# Tuning an antibody Fv against an XRE-family helix-turn-helix domain

The target was the XRE-family helix-turn-helix domain of a DNA-binding transcriptional regulator from Eubacteriales.

Target sequence: MNNFYDNVGARIRDLRETNRYTREQLSELAEISPKFLYEIETGKKGFSADTLYRIAKSLAVSSEYILSGNNQYIYDGKVINTLNLFNNSQVVKIEELLKLIYEIII

Starting Fv: VH: EVQLVESGGGLVQPGGSLRLSCAASGFTFSDHNMHWVRQAPGKGLEWVGWIKPGSGDTNYADSVKGRFTISADTSKNTAYLQMNSLRAEDTAVYYCARRPPFSPYAILRRPYLDYWGQGTLVTVSS VL: DIQMTQSPSSLSASVGDRVTITCRASQDVRVYLAWYQQKPGKAPKLLIYSASSLQSGVPSRFSGSGSGTDFTLTISSLQPEDFATYYCQQGFSSPWTFGQGTKVEIK

This is the structural model for those sequences.
Amino acid sequence: MNNFYDNVGARIRDLRETNRYTREQLSELAEISPKFLYEIETGKKGFSADTLYRIAKSLAVSSEYILSGNNQYIYDGKVINTLNLFNNSQVVKIEELLKLIYEIII
Amino acid sequence: EVQLVESGGGLVQPGGSLRLSCAASGFTFSDHNMHWVRQAPGKGLEWVGWIKPGSGDTNYADSVKGRFTISADTSKNTAYLQMNSLRAEDTAVYYCARRPPFSPYAILRRPYLDYWGQGTLVTVSS
Amino acid sequence: DIQMTQSPSSLSASVGDRVTITCRASQDVRVYLAWYQQKPGKAPKLLIYSASSLQSGVPSRFSGSGSGTDFTLTISSLQPEDFATYYCQQGFSSPWTFGQGTKVEIK
């Protein structure tokens, strides 16, 4: 059994139901057939990057969340903009600092 | 200039088969879902189904599911409607029409038909 | 399926009149409502999309309003070329469905 597609499909179904969309509604938003959406949600078929993009846009979530279940939170644009002020080597050091802060705080 | 030209209509007996064609030009065919909509004489519009060219994804109205097959040939910029097991109630003018492409920048989806062909008449009678 | 009911089924009006056609959806379709004009012997032509957006090339006397379940097409000053049948169509949920049509006759 392919746990990846089972997990991805279940996450899509959960997001759809949380948004209160029927399959007929989400499939229209993503411009795919209801049959194909059912196959995706039940883990029976994989799908292209184009299909992933359409589903993610329609559900207003990142593709990363759909694929991995991680990074559901996209930080406020202000936080991201601040991080983007740093170059790659500085970002590595910032990450290390943030991890240390997290470990120290009780 | 966008053009959609249907062909293949005619008279057919109940239980018969017919294939309609929709030749497209003036736009990138594979970017658009292609729809079939029919109109019985003196009646309103009824959605029949669509195809996403390239992928071959299709959807059908319940009234035609199992009897009609929509296909596309992207090398010919043409969509097809294969109609089998035809009934008298399938008598109609059949239009092909296109849906605007998926827009990555728009908040709203575009579930409507911006260009239509002139239609082709299918008559199913003894 | 979402049923679309138009009112009235037909009407007669004079040139210059304000004409209003309504469309009611059996379920919420948000703003995913289009209006089409069909003249006798011709294919339908898109007039309004997303409930209120005017398609390119459509005269400004046509306008649409509404959201959810109740929608209106208005022709502010009816012209002789506006003799046609008008259809609404929802695209929020599969299958797409059309109203039964409203025939507008001049005179």

Residues are numbered sequentially along each chain, with binder residues marked heavy or light. All structures and binding changes came from computational prediction, and none was measured.

In the starting design, heavy Trp50 and Asp57 of CDR-H2 lay against the target loop around Ser33. In CDR-H3, heavy Arg99 formed salt bridges with target Glu28 and Glu31, while heavy Phe102 rested against target Glu31, Tyr53 and Arg54. The light chain covered the target helix running through Glu24 to Leu29.

## Variant 1: light F92L

With light F92L on the binder, predicted affinity decreased relative to the starting design, which remained the running best. The smaller leucine in CDR-L3 touched target Gln25, as phenylalanine had, and light Arg30 gained a hydrogen bond to target Tyr21. These contacts did not explain the decline.

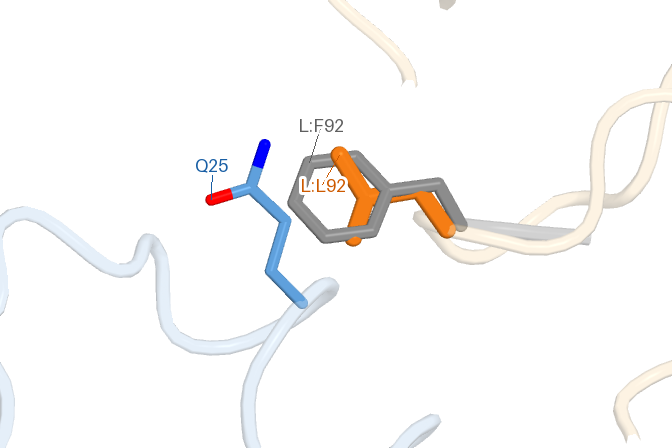
Light F92L beside target Gln25, with the old side chain gray, the new one orange and target residues blue. Dashes in these pictures mark polar contacts in a single prediction; some don't hold up in repeat predictions, and the text doesn't count them.

## Variant 2: heavy K52R and light V31S

For the heavy K52R and light V31S variant, modelled affinity improved, and both mutations were kept. In CDR-H2, the lysine had hydrogen-bonded to the backbone of target Glu31. Arginine instead formed a salt bridge with target Asp50, hydrogen-bonded to Thr51 and lay against Arg54 despite their like charges.

Light position 31 in CDR-L1 made no stable contact before or after. Arginine's broad guanidinium group was therefore the likelier source of the gain, although neither mutation was tested alone.

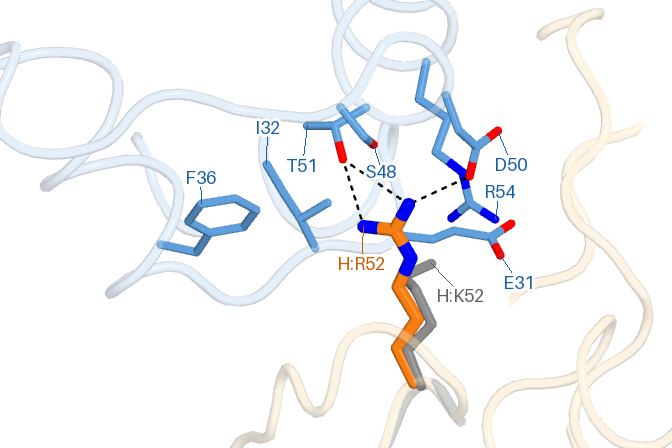
Heavy K52R near target Glu31, Asp50, Thr51 and Arg54, with the old binder overlaid on the new pose.

## Variant 3: heavy F102M

Carrying heavy F102M, the binder was predicted to bind worse than the running best, and the mutation was dropped. The phenyl ring had touched target Ala30, Glu31, Tyr53 and Arg54, whereas methionine kept only Ala30 and Arg54. Heavy Pro104 also lost target Tyr53, so uncovering that tyrosine may have been costly.

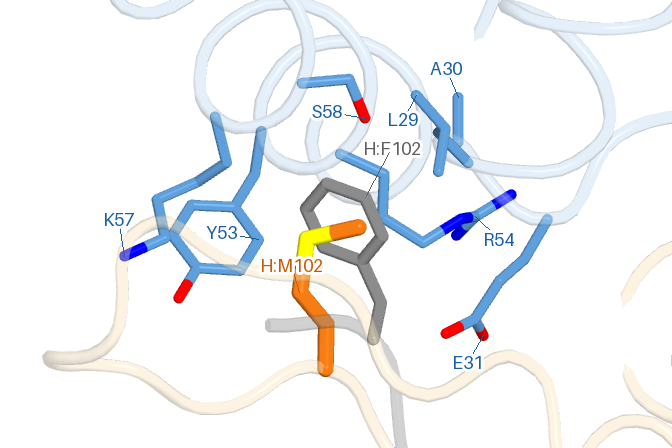
Heavy F102M near target Ala30, Glu31, Tyr53 and Arg54, with the old binder overlaid on the new pose.

## Variant 4: heavy I107L

The heavy I107L mutation was about neutral for computed affinity and was not kept. Neither isomer made a lasting target contact from this CDR-H3 position.

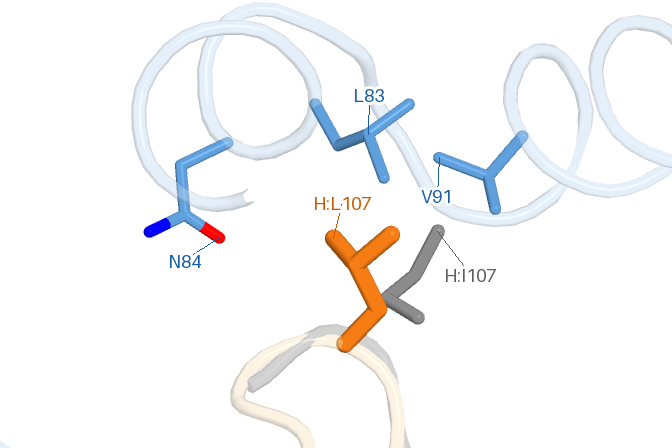
Heavy I107L with target Leu83, Asn84 and Val91, the old binder overlaid on the new pose.

## Variant 5: heavy R109P and light W96K

With heavy R109P and light W96K, predicted affinity increased, making this the running best. In CDR-H3, proline gave up the arginine's hydrogen bond to the backbone of target Leu29 but nestled against both Leu29 and Ser58. In CDR-L3, lysine replaced tryptophan's hydrogen bond to target Glu28 with a salt bridge.

Elsewhere, heavy Arg52 gained a salt bridge to target Glu31, while heavy Asp57 lost its hydrogen bonds to target Ser33. Better charge pairing and a stiffer loop were both plausible causes, and their shares could not be separated.

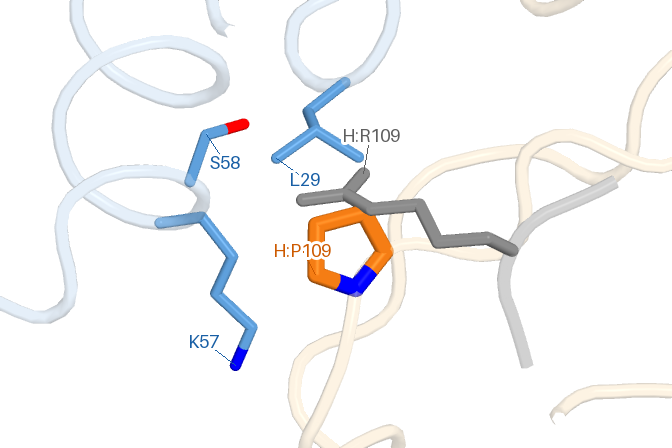
Heavy R109P beside target Leu29, Lys57 and Ser58.

## Variant 6: heavy N33D and W50Y

For the heavy N33D and W50Y variant, modelled affinity declined sharply, and both were discarded. In CDR-H1, asparagine had rested against target Glu31. Aspartate gained a salt bridge to target Arg54 but put a negative charge beside that glutamate, which lost its bridge to heavy Arg52. Tyrosine traded tryptophan's packing against target Ser33 for hydrogen bonds to the backbone of Ile32 and Ser33. Charge repulsion, the smaller ring or both may have outweighed the new bonds.

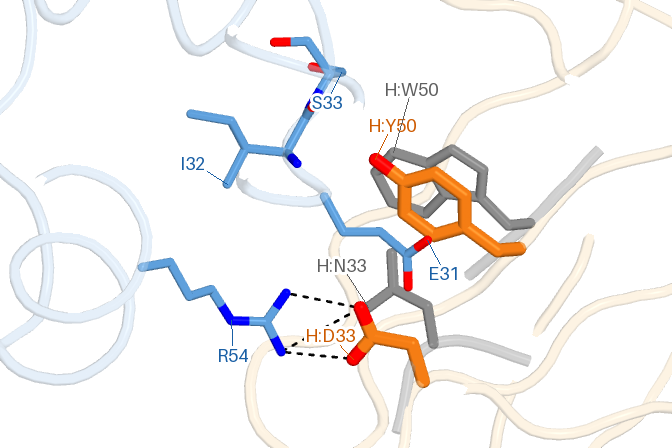
Heavy W50Y and N33D among target Glu31, Ile32, Ser33 and Arg54.

## Variant 7: heavy F102M

Carrying heavy F102M, the binder was expected to bind better than the running best, and took its place. Methionine shed the ring's contacts with target Ala30 and Glu31 but held Tyr53, Arg54 and Lys57. Heavy Asp57 also regained its hydrogen bonds to target Ser33 and its contact with Phe36.

The same mutation had hurt in variant 3, where target Tyr53 was lost. The intervening mutations probably changed how the flexible side chain fitted, which shows why a mutation can deserve retesting in a new background.

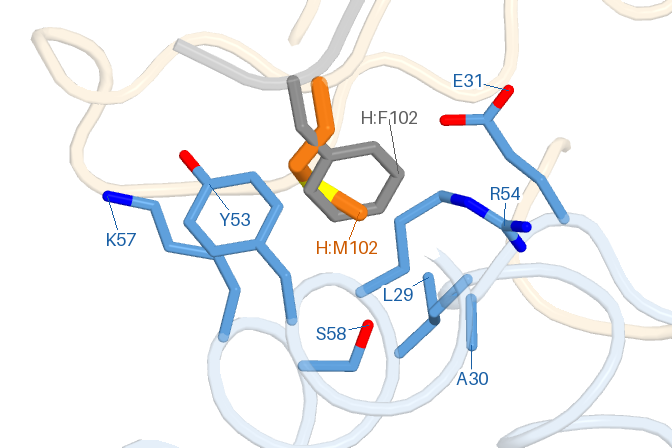
Heavy F102M near target Ala30, Glu31, Tyr53, Arg54 and Lys57.

## Variant 8: heavy P104I and P109M

The heavy P104I and P109M mutations greatly reduced computed affinity and were dropped. Heavy Ile104 touched target Tyr53 but lacked the proline's backbone hydrogen bond to Lys57. Heavy Met109 kept target Leu29 and Ser58 and added Lys57. These changes seemed small for such a loss, so removing two prolines may have loosened CDR-H3.

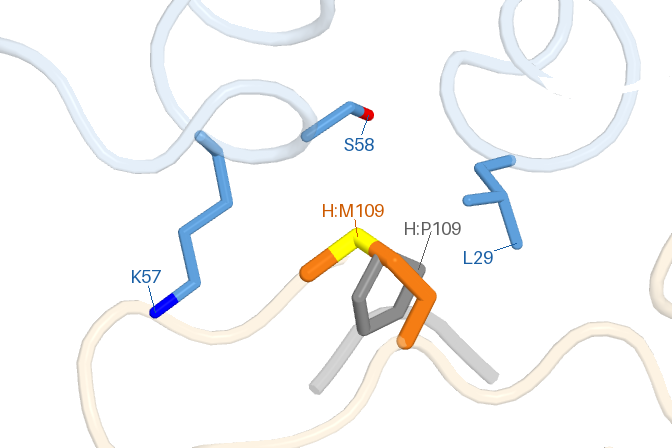
Heavy P109M beside target Leu29, Lys57 and Ser58.

## Variant 9: heavy A106Y

With heavy A106Y, predicted affinity roughly matched the running best, which stayed unchanged. This CDR-H3 position bonded to target Lys57 through its backbone, as either residue could. Heavy Pro104 lost its own bond to that lysine at no evident cost.

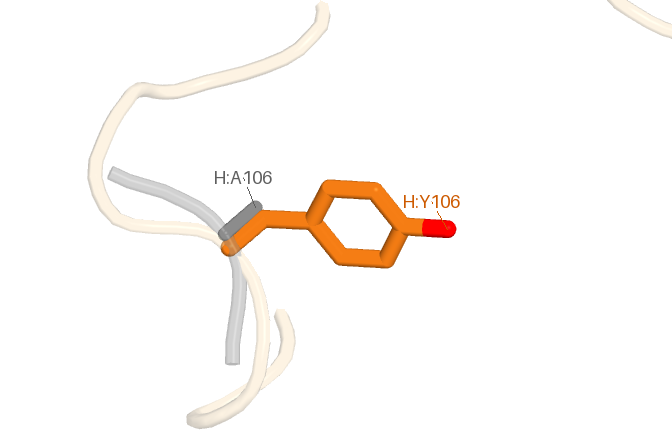
Heavy A106Y, with no target residue close enough to draw.

## Variant 10: light F92L

For the light F92L variant, modelled affinity held steady, and phenylalanine stayed. Both side chains touched target Tyr21, Gln25 and Leu29. This patch was broader than in variant 1, perhaps letting leucine serve as well as the ring.

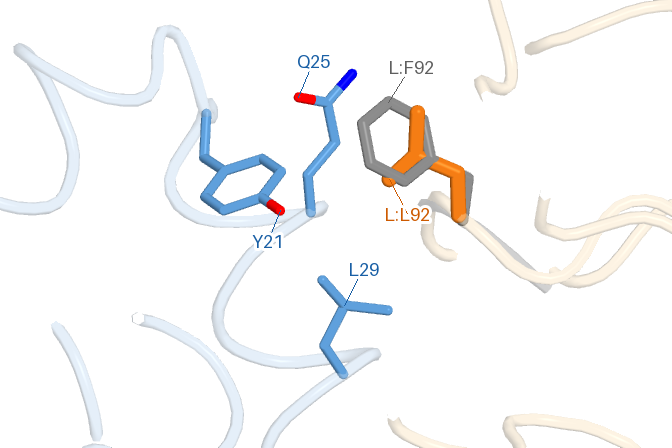
Light F92L against target Tyr21, Gln25 and Leu29.

## Variant 11: light S93Y

Carrying light S93Y, the binder was predicted to bind worse than the running best, so serine was retained. It had only grazed target Glu24, Gln25 and Glu28 from CDR-L3, whereas tyrosine leaned on Gln25 and hydrogen-bonded to it. However, heavy Arg52 lost its salt bridge to target Glu31, and heavy Asp57 lost target Phe36. Those distant losses may have outweighed both the local gain and new bonds from heavy Asn33.

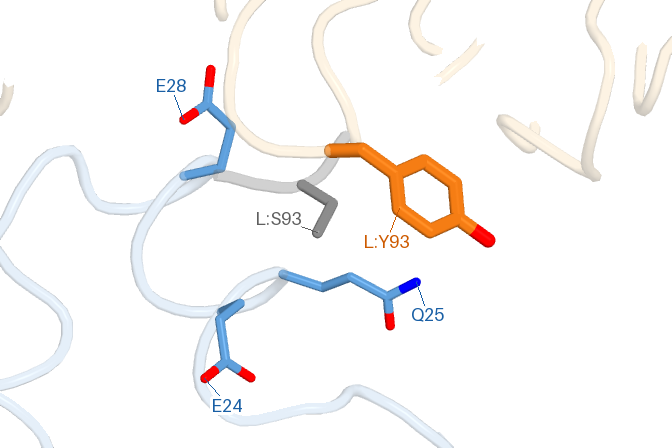
Light S93Y beside target Glu24, Gln25 and Glu28.

## Variant 12: heavy I107L and light Y32W

The heavy I107L and light Y32W mutations were together about neutral for computed affinity, and neither was kept. Heavy position 107 still only brushed target Lys57. In CDR-L1, tryptophan covered target Leu29 as tyrosine had, its larger ring finding no new partner.

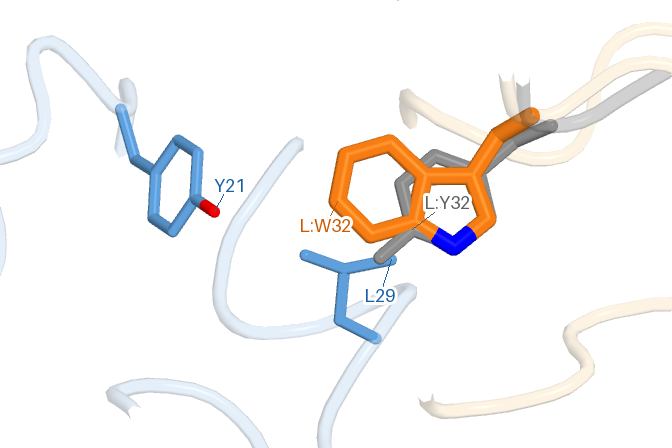
Light Y32W near target Tyr21 and Leu29.

## Variant 13: light Y32F

With light Y32F, predicted affinity was about level with the running best, and tyrosine stayed. Phenylalanine preserved the contact with target Leu29, suggesting that the hydroxyl contributed little.

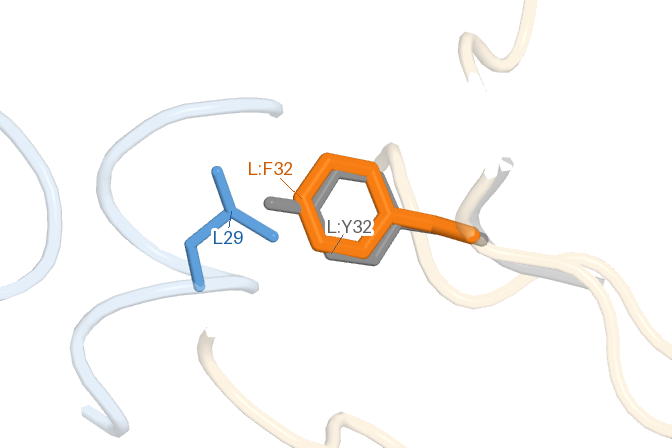
Light Y32F against target Leu29.

## Variant 14: heavy P109I

For the heavy P109I variant, modelled affinity held steady, and proline was retained. Isoleucine kept target Leu29 and Ser58 and added Lys57. Proline thus seemed dispensable here, so the loss in variant 8 more likely came from heavy P104I, methionine in particular, or their combination.

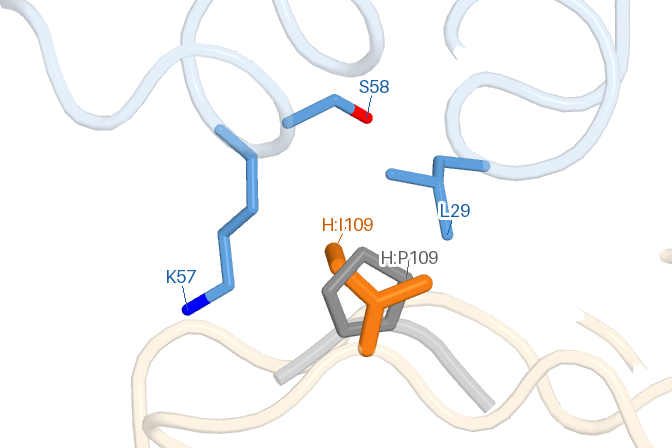
Heavy P109I beside target Leu29, Lys57 and Ser58.

## Variant 15: heavy D57N and light F92Y

Carrying heavy D57N and light F92Y, the binder was expected to bind worse than the running best, and both were dropped. Asparagine lost the aspartate's hydrogen bonds to the side chain and backbone of target Ser33 and scarcely reached Phe36. Light Tyr92 gained a hydrogen bond to target Gln25 but lost Leu29. Either the weaker hydrogen-bond acceptor or the reduced hydrophobic contact could have been responsible.

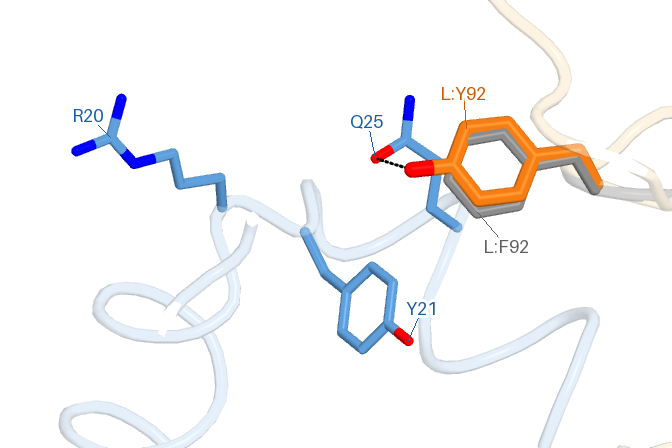
Light F92Y near target Arg20, Tyr21 and Gln25, with the old binder overlaid on the new pose.

## Variant 16: heavy A106Y and light Y32W

The heavy A106Y and light Y32W mutations left computed affinity essentially unchanged and were not kept. The backbone bond to target Lys57 and the ring contact with target Leu29 both persisted, consistent with the earlier variants carrying these mutations.

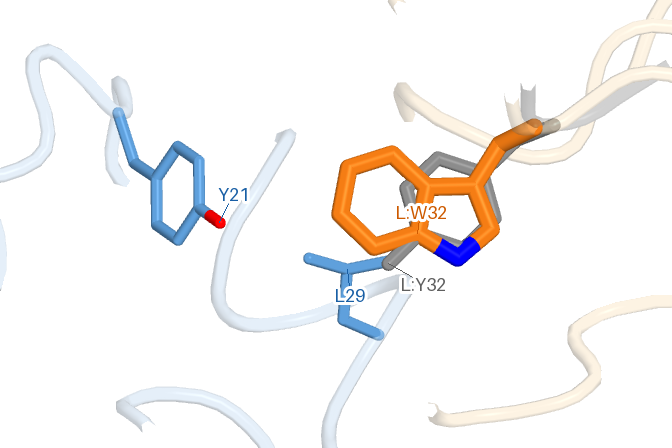
Light Y32W beside target Tyr21 and Leu29.

## Variant 17: heavy N33S and P109L

With heavy N33S and P109L, predicted affinity fell far below the running best, and both were discarded. Serine hydrogen-bonded to target Glu31, which asparagine had only skimmed. Leucine added target Lys57 to the proline's contacts, as the tolerated isoleucine had. Meanwhile, target Ser33 lost its packing with heavy Trp50 and its hydrogen bonds to heavy Asp57. A disturbed CDR-H2 grip may have contributed, though neither mutation could be blamed alone.

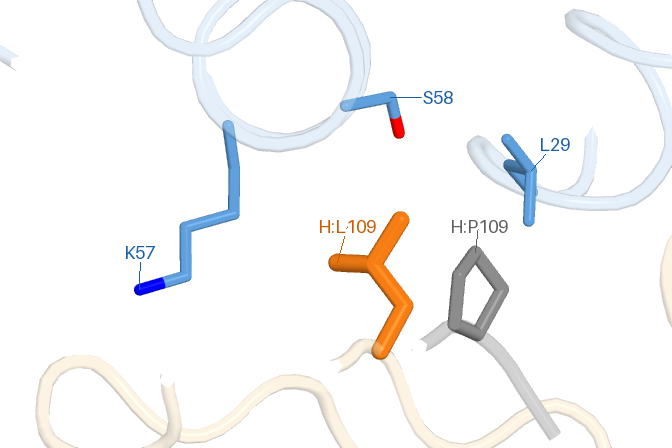
Heavy P109L beside target Leu29, Lys57 and Ser58.

## The resulting design

The overall best was variant 7, predicted to bind far better than the start, with a confidently modelled interface. It carried heavy K52R, F102M and R109P with light V31S and W96K.

Final Fv: VH: EVQLVESGGGLVQPGGSLRLSCAASGFTFSDHNMHWVRQAPGKGLEWVGWIRPGSGDTNYADSVKGRFTISADTSKNTAYLQMNSLRAEDTAVYYCARRPPMSPYAILPRPYLDYWGQGTLVTVSS VL: DIQMTQSPSSLSASVGDRVTITCRASQDVRSYLAWYQQKPGKAPKLLIYSASSLQSGVPSRFSGSGSGTDFTLTISSLQPEDFATYYCQQGFSSPKTFGQGTKVEIK

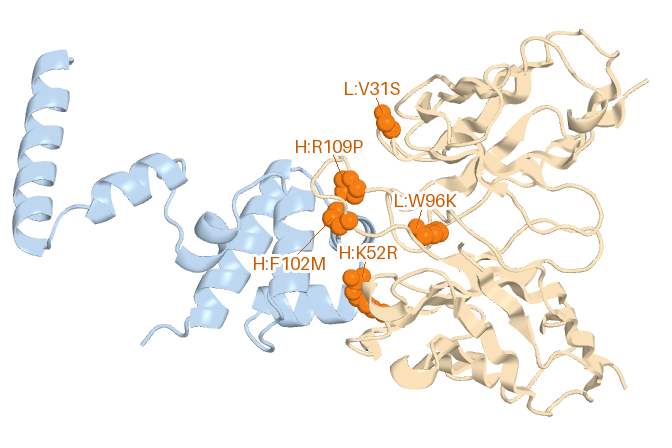
The whole final complex, with the target pale blue, the binder pale orange and side chains that differ from the start as orange spheres.

## What this target wants from a binder

The predictions favored positive side chains facing the target's acids: heavy Arg52 at Glu31 and Asp50, heavy Arg99 at Glu31, and light Lys96 at Glu28. Around target Ser33, they favored keeping the large ring of heavy Trp50 and the carboxylate of heavy Asp57, although each was only changed alongside another mutation.

Hydrophobic packing and backbone bonds completed the interface. Heavy position 102 did best with methionine, but only in a background where it reached target Tyr53. Target Leu29 accepted proline or isoleucine at heavy 109, any aromatic tried at light 32, and phenylalanine or, in the later background, leucine at light 92. The CDR-H3 backbone held target Lys57, and new side chains at heavy 106 and 107 brought no predicted gain.

The predictions disfavored tyrosine at light 93, replacing heavy Pro104 and Pro109 together, and both mutation pairs that altered heavy Asn33 beside target Glu31. Each of these created new contacts yet lowered modelled affinity, so a local gain had to be weighed against the whole interface.